# Design review of a nanobody against a PadR family regulator

The target was a PadR family transcriptional regulator from Actinomycetes, possibly a single domain of the full protein. The site was a helical surface on which nonpolar side chains lay among charged and polar ones.

Target sequence: MDGIFEKPGRPAEAQLSTARMLLAQFITQIDEFEDMNRQQRRTPRGRDLASRIYGLREGRAKWQARVVELEAQIEEAS

Starting nanobody: QLQLVESGGGLVQPGGSLRLSCEASGFAVSTNDMYWYRQAPGKQRELVAFITSDGSTNYADSVKGRFTISRDNAKNTVYLQMNSLRPEDTAIYYCAKIDLLSPDNRPYWGKGTPVTVSS

Modelled complex:
């Protein structure tokens, strides 16, 4: 039962709320890493973000697409 | 030039309340998604709440029922009403502007306002 956060029948507005929260968190972590200079990237936090940056960028793309999809569903229902 | 100025932080006892303000210039809060984040010493900056341009609000689970985000478009200001404060809410609170769907979705951060919850 993977994907318990995507149960069928949840209101699109509740799904959109979750997607926006996740997308904002991905954006923030990517921004933190991209703003680091070389010295900051050598710290434990910098090394952690560097090890995950490709996954973070993929997560941003996934949740950005999901936000767009959900916004379209809500607009059509209105 | 864009500017976000947070205010209203301070020292408060557990169970107390504070209202944070974020005054924006260079853009209209009414047409932008606006965010509150917080960062405790040694921890990641974490999302607290946001209000979308159409007025929808969202909250982190840790603050639901205790914090309320709102805005006053005439004053170009976003607020965070914080009730039932706990020591775990101690952090620097940052206002941010983020456009989630534009090619340039980098957050624009305010300077932050410190909040300390201690007995």
């Amino acid at each position: 039962m993977d994907g318990i956060f995507e149960k069928p029948g949840r209101p699109a507005e509740a799904q959109l709320s979750t997607a926006r929260m996740l997308l904002a968190q991905f954006i923030t972590q990517i921004d933190e890493f991209e703003d680091m200079n070389r010295q900051q990237r050598r710290t434990p936090r910098g090394r952690d973000l560097a090890s995950r940056i490709y996954g973070l960028r993929e997560g941003r793309a996934k949740w950005q697409a999901r936000v767009v999809e959900l916004e379209a569903q809500i607009e059509e229902a209105s | 030039q864009l500017q976000l100025v947070e205010s209203g932080g301070g020292l408060v006892q557990p169970g107390g309340s504070l209202r944070l303000s974020c005054e924006a210039s260079g853009f209209a809060v009414s047409t932008n998604d606006m965010y509150w984040y917080r960062q405790a010493p040694g921890k990641q900056r974490e999302l607290v709440a946001f209000i979308t341009s159409d007025g929808s609000t969202n909250y982190a689970d840790s603050v639901k029922g205790r914090f309320t985000i709102s805005r006053d478009n005439a004053k170009n200001t976003v607020y965070l009403q914080m009730n039932s404060l706990r020591p775990e809410d101690t952090a620097i609170y940052y206002c941010a502007k983020i456009d989630l769907l534009s090619p340039d979705n980098r957050p624009y951060w305010g300077k932050g306002t410190p909040v300390t919850v201690s007995s």

All structures and binding outcomes here were computed, and none was measured. Residues are numbered sequentially along each chain, not by an antibody scheme.

In the starting model, the nanobody's CDR2 met target Ser17, Arg20 and Met21. CDR3 covered target Leu23, Ala24 and Ile27 and reached Asp31, Asp35, Gln64 and Val68, while framework residues Tyr37 and Trp109 rested against target Thr28. Each mutant was made from and compared with the current lead, initially this design.

1. N58R/L100I/P107Q was predicted to be deleterious. Binder Asn58 had hydrogen-bonded to target Ser17, Leu100 had nestled against target Arg20, Leu23 and Ala24, and Pro107 had lain on target Ile27 and Asp31. The mutant could not be placed reliably, so its own contacts were unknown.

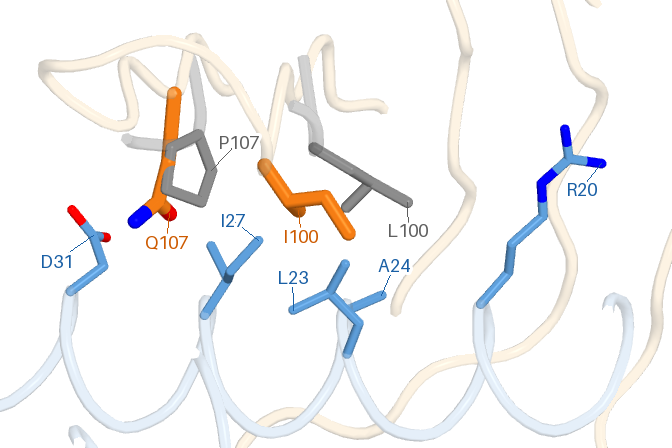
L100I and P107Q are overlaid on the earlier pose near target Arg20, Leu23, Ile27 and Asp31, with old side chains gray, new ones orange and target residues blue. These views use one predicted model apiece and draw its polar contacts as dashes; the text follows the consensus of the predictions, so the two can differ.

2. L101S/N105D/P107R was computed to be unfavorable. These CDR3 positions had contacted target Val68, Ile27 and Asp31. Polar and charged replacements may have suited the valine and isoleucine poorly, although no dependable model of the complex emerged to show it.

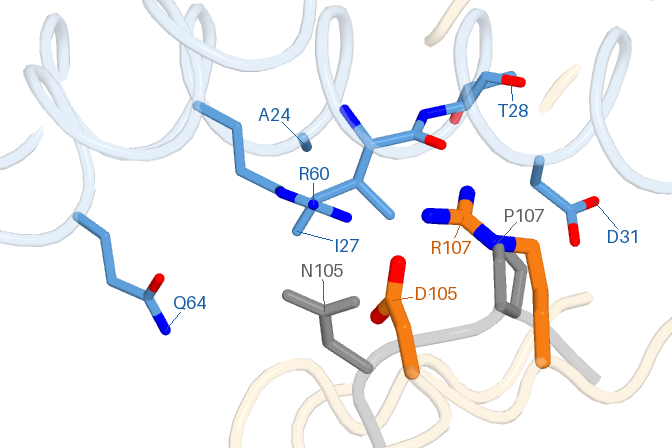
P107R and N105D are superimposed on the earlier pose beside target Ile27, Asp31 and Arg60.

3. L101E/N105W was expected to reduce affinity. It put a carboxylate where binder Leu101 had met target Val68, and a bulky indole where Asn105 had met target Ile27. Charge burial or crowding could have been responsible, but the binding geometry was uncertain.

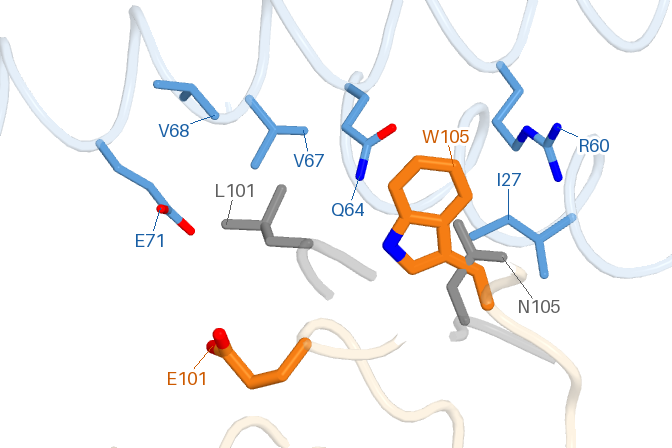
N105W and L101E appear on the earlier pose with target Ile27, Val67, Val68 and Glu71.

4. F50H/L101N was predicted to be deleterious, and gave no trustworthy pose. In CDR2, Phe50 had leaned on target Arg20 and Met21, while Leu101 in CDR3 had covered target Val68. Both substitutions made a nonpolar contact residue more polar, which plausibly cost packing.

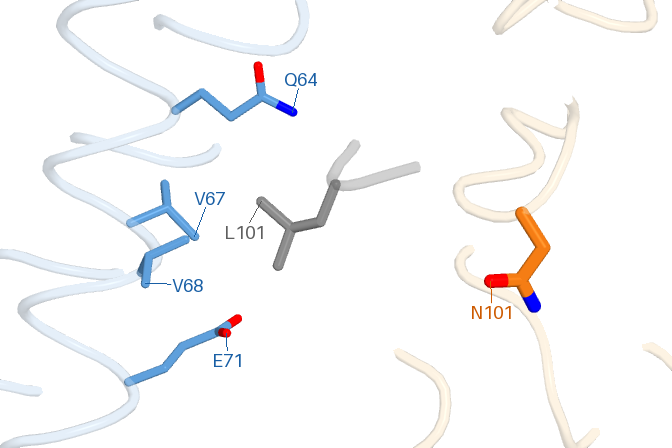
L101N is laid onto the earlier pose near target Gln64, Val67 and Val68.

5. For L100H/R106F, the computed effect was unfavorable. Phenylalanine could not reproduce the salt bridges from binder Arg106 to target Asp31 and Asp35, and histidine brought polarity to the position facing target Leu23 and Ala24. Either may have mattered, as the mutant's placement was unresolved.

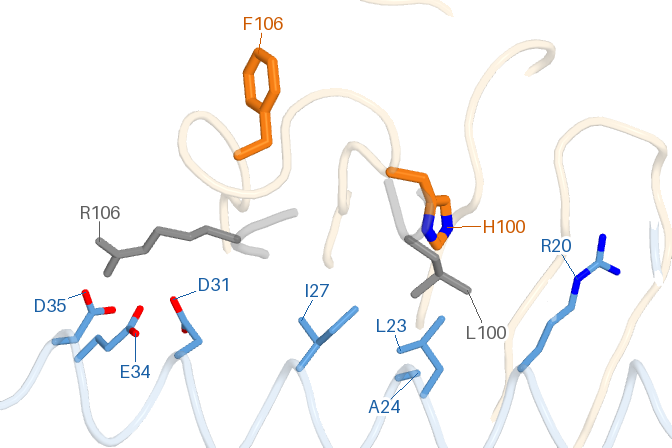
L100H and R106F are overlaid on the earlier pose with target Leu23, Ala24, Asp31 and Asp35.

6. Y59I/L101A was expected to reduce affinity. Tyr59 in CDR2 had only grazed target Met21, whereas binder Leu101 had packed against target Val68. Shortening the leucine was a plausible cause, but the substitutions were not separated and the complex was not modelled reliably.

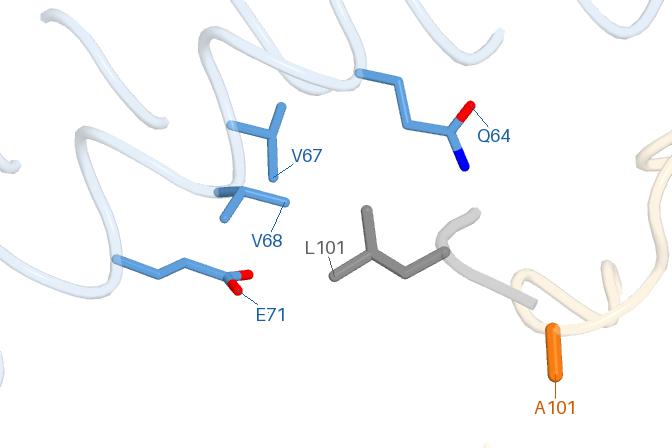
L101A is shown on the earlier pose beside target Gln64, Val67 and Val68.

7. F50Y/L100Y/L101S was computed to be unfavorable, so the starting design remained the current lead. Each substitution added a hydroxyl at a nonpolar position, together affecting contacts with target Arg20, Met21, Leu23, Ala24 and Val68. No convincing pose showed how the new side chains would sit.

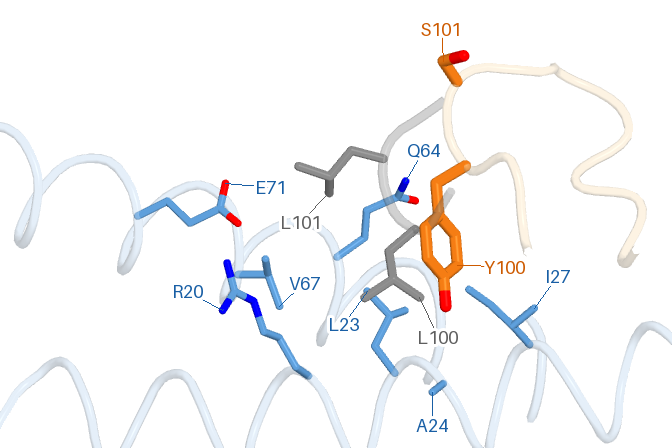
L100Y and L101S are superimposed on the earlier pose near target Arg20, Leu23, Gln64 and Val67.

8. A28T/T57I was predicted to be strongly beneficial and became the current lead. Binder position 28, in CDR1, had no persistent target contact before or after. In CDR2, Thr57 had also lacked one, and Ile57 merely brushed target Ser17. These contacts did not explain so large a gain, and neither substitution could be credited alone.

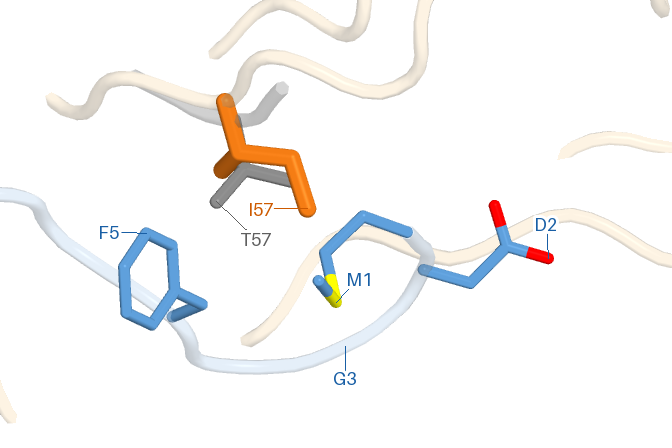
T57I is shown with the old binder laid onto the new pose, alongside target Met1, Asp2, Gly3 and Phe5.

9. F50Y/S102N was expected to reduce affinity sharply. Binder Phe50 had packed against target Arg20 and Met21, and Ser102 in CDR3 had made only glancing contact with target Gln64. The mutant had no reliable placement. Since every mutant replacing Phe50 had lost ground, a wholly nonpolar ring may have fitted best, though it was never changed alone.

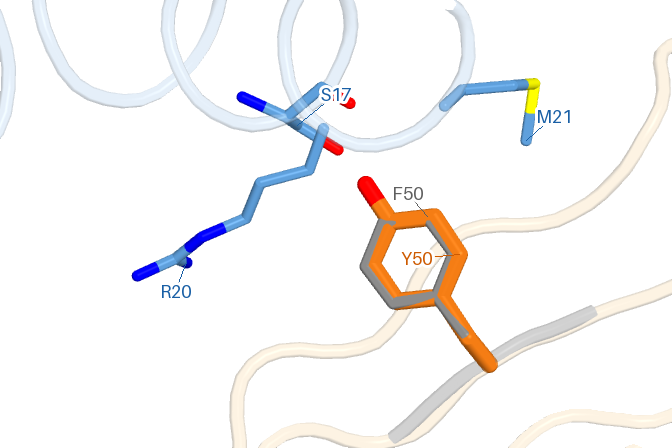
F50Y is overlaid on the earlier pose next to target Ser17, Arg20 and Met21.

10. Y35F/I57V/N58H was computed to be favorable and became the current lead, retaining A28T. Binder Asn58 had hydrogen-bonded to target Ser17 and lain against Met21; His58 hydrogen-bonded to both target Ser17 and Arg20 and packed against the serine. The unchanged binder Asp54 also gained a salt bridge to target Arg20. Meanwhile, Phe35 in CDR1 met target Ala24 more lightly than the tyrosine had, Val57 made no lasting contact, and binder Leu100 lost packing against target Ile27. The richer polar network probably outweighed these losses, but no substitution was isolated.

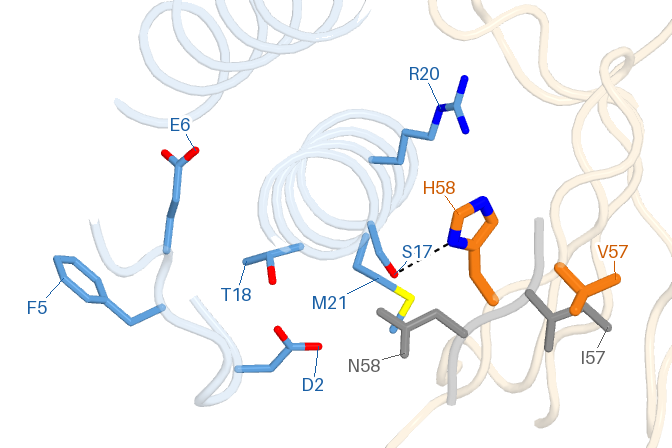
N58H and I57V are drawn with target Phe5, Ser17, Arg20 and Met21.

11. H58N/L101Y/P107Q was predicted to be strongly deleterious. It removed the histidine that bridged target Ser17 and Arg20, and the proline that lay on target Ile27 and Asp31. It also enlarged binder Leu101, which in the current lead covered target Val67 and Val68 and hydrogen-bonded through its backbone to target Gln64. Without a credible pose, the cause remained open.

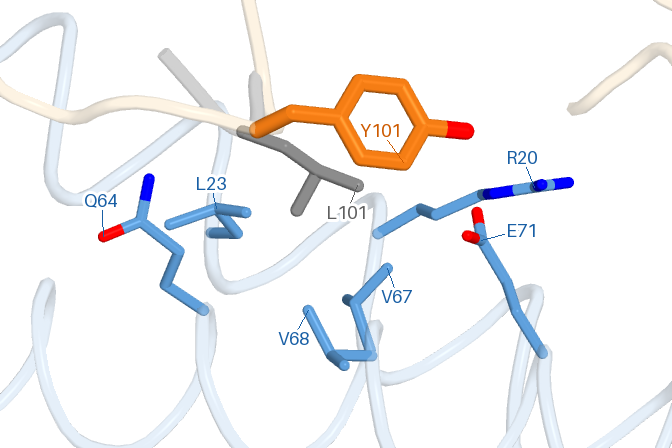
L101Y appears on the earlier pose with target Gln64, Val67 and Val68.

12. F35M/T52Q/L101V was computed to be highly unfavorable. Binder Phe35 had skimmed target Ala24, Thr52 in CDR2 had rested on target Arg20, and Leu101 had spanned the two target valines. A shorter, branched valine or a longer glutamine may have spoiled the fit, but the new contacts could not be established.

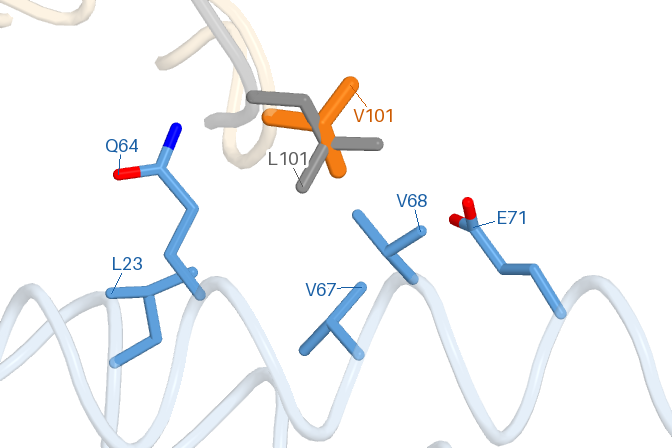
L101V is drawn beside target Leu23, Gln64, Val67 and Val68.

13. F35Y/D54P/S56D was expected to reduce affinity greatly. Binder Tyr35 grazed target Ala24 as the phenylalanine had. In CDR2, Pro54 lost the salt bridge to target Arg20, and Asp56, like the serine before it, scarcely reached that arginine. This suggested that the carboxylate needed precise placement, although proline may also have strained the loop.

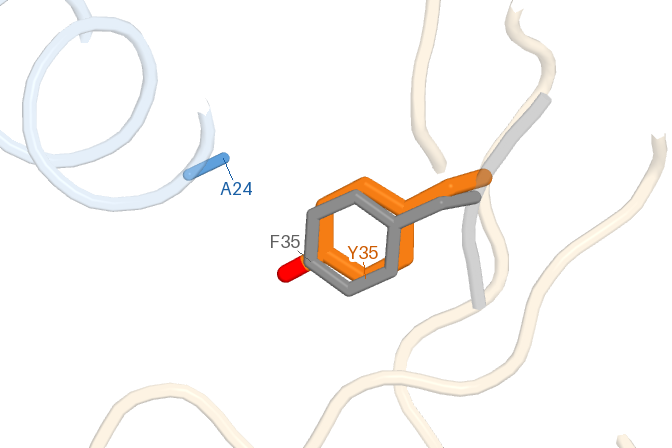
F35Y is shown with target Ala24.

14. For S56R/Y59A/N105D, the predicted effect was severely deleterious. Binder Arg56 brought a positive charge close to target Arg20, which the serine had only brushed. Binder Ala59 lost a marginal contact with target Met21, and Asp105 gave up packing on target Ile27 for a faint contact with target Arg60. The pose shifted, consistent with repulsion and lost packing acting together.

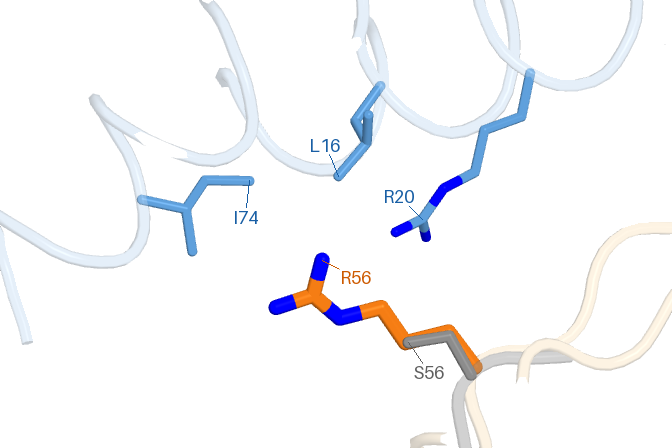
S56R is drawn near target Leu16, Arg20 and Ile74.

15. Y59W/L101F was computed to be strongly unfavorable. Binder Trp59 touched target Met21 as lightly as the tyrosine had. Binder Phe101 packed against target Gln64, Val67 and Val68, but its backbone hydrogen bond to Gln64 was gone. The larger ring may have displaced the loop, though a cost from the tryptophan could not be excluded.

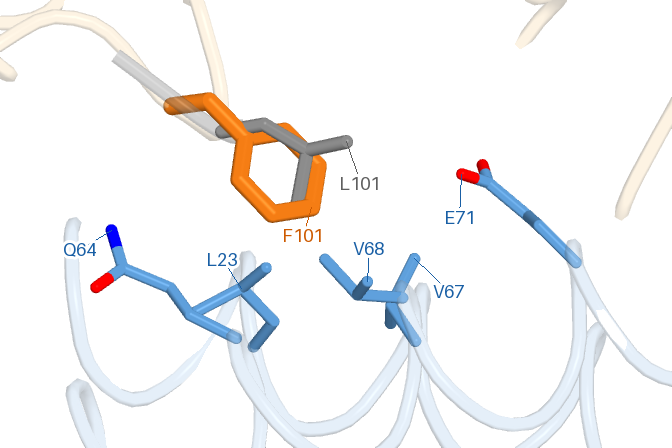
L101F is shown among target Leu23, Gln64, Val67 and Val68.

16. D54W/P107H was expected to reduce affinity substantially. Tryptophan removed the binder charge paired with target Arg20, and histidine replaced the compact, rigid proline against target Ile27 and Asp31. Both were plausible liabilities, but the modelled complex was too uncertain to distinguish them.

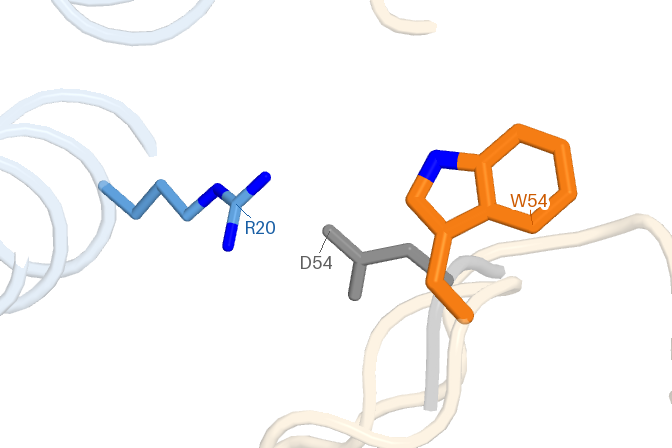
D54W is overlaid on the earlier pose beside target Arg20.

17. L100I/L101Y/R106E was predicted to be highly deleterious, and yielded no dependable pose. It reshaped both CDR3 leucines, which had combined nonpolar packing with backbone hydrogen bonds to target Gln64. It also reversed the charge facing target Asp31 and Asp35, probably turning attraction into repulsion.

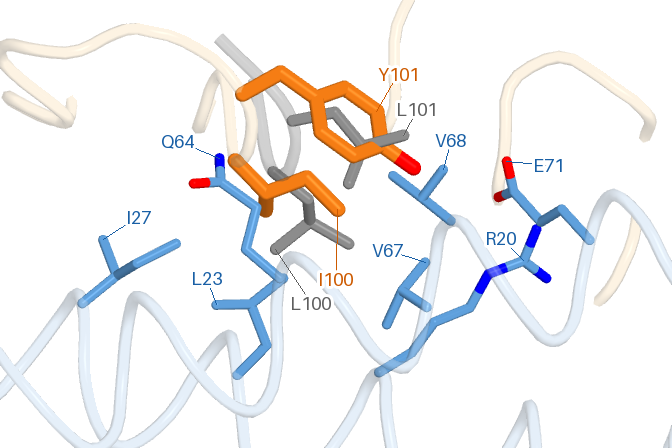
L100I and L101Y are superimposed on the earlier pose with target Leu23, Gln64, Val67 and Val68.

The best design overall was mutant 10, which differed from the start by A28T/Y35F/T57V/N58H. It was computed to be far more favorable than the starting nanobody, and its interface was predicted with confidence.

Final nanobody: QLQLVESGGGLVQPGGSLRLSCEASGFTVSTNDMFWYRQAPGKQRELVAFITSDGSVHYADSVKGRFTISRDNAKNTVYLQMNSLRPEDTAIYYCAKIDLLSPDNRPYWGKGTPVTVSS

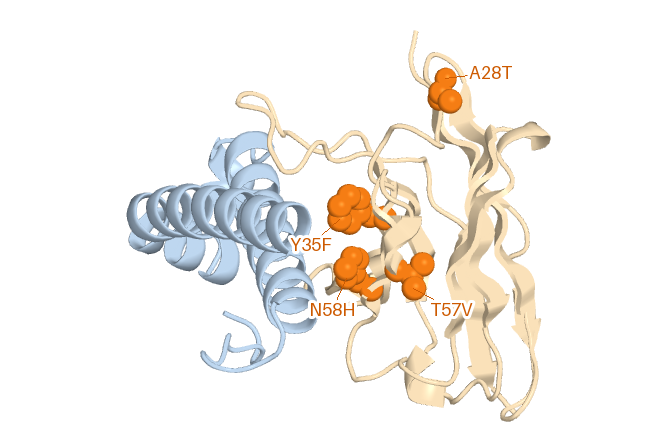
The whole final complex is shown with the target pale blue, the binder pale orange and the side chains that differ from the start as orange spheres.

The predictions favored a binder that surrounded target Arg20 with complementary CDR2 side chains: an acid at 54, histidine at 58 also bonding to target Ser17, and Phe50 and Thr52 for packing. In CDR3 they favored leucines at 100 and 101 against target Leu23, Ala24, Val67 and Val68, with the backbone of binder residues 100 to 102 hydrogen-bonded to target Gln64. Binder Ile98, Asn105 and Pro107 covered target Ile27, and a positive Arg106 paired with target Asp31 and Asp35. Framework residues Tyr37, Gln44, Leu47 and Trp109 completed the interface but were never varied, while binder Thr28, Phe35 and Val57 came with the gains without a clear contact role.

The predictions disfavored mutants that removed either salt-bridging residue, placed like charges together, or replaced binder Phe50, Leu100, Leu101 or Pro107, even with similar side chains. Because every mutant carried several substitutions, these preferences for individual positions remained inferences.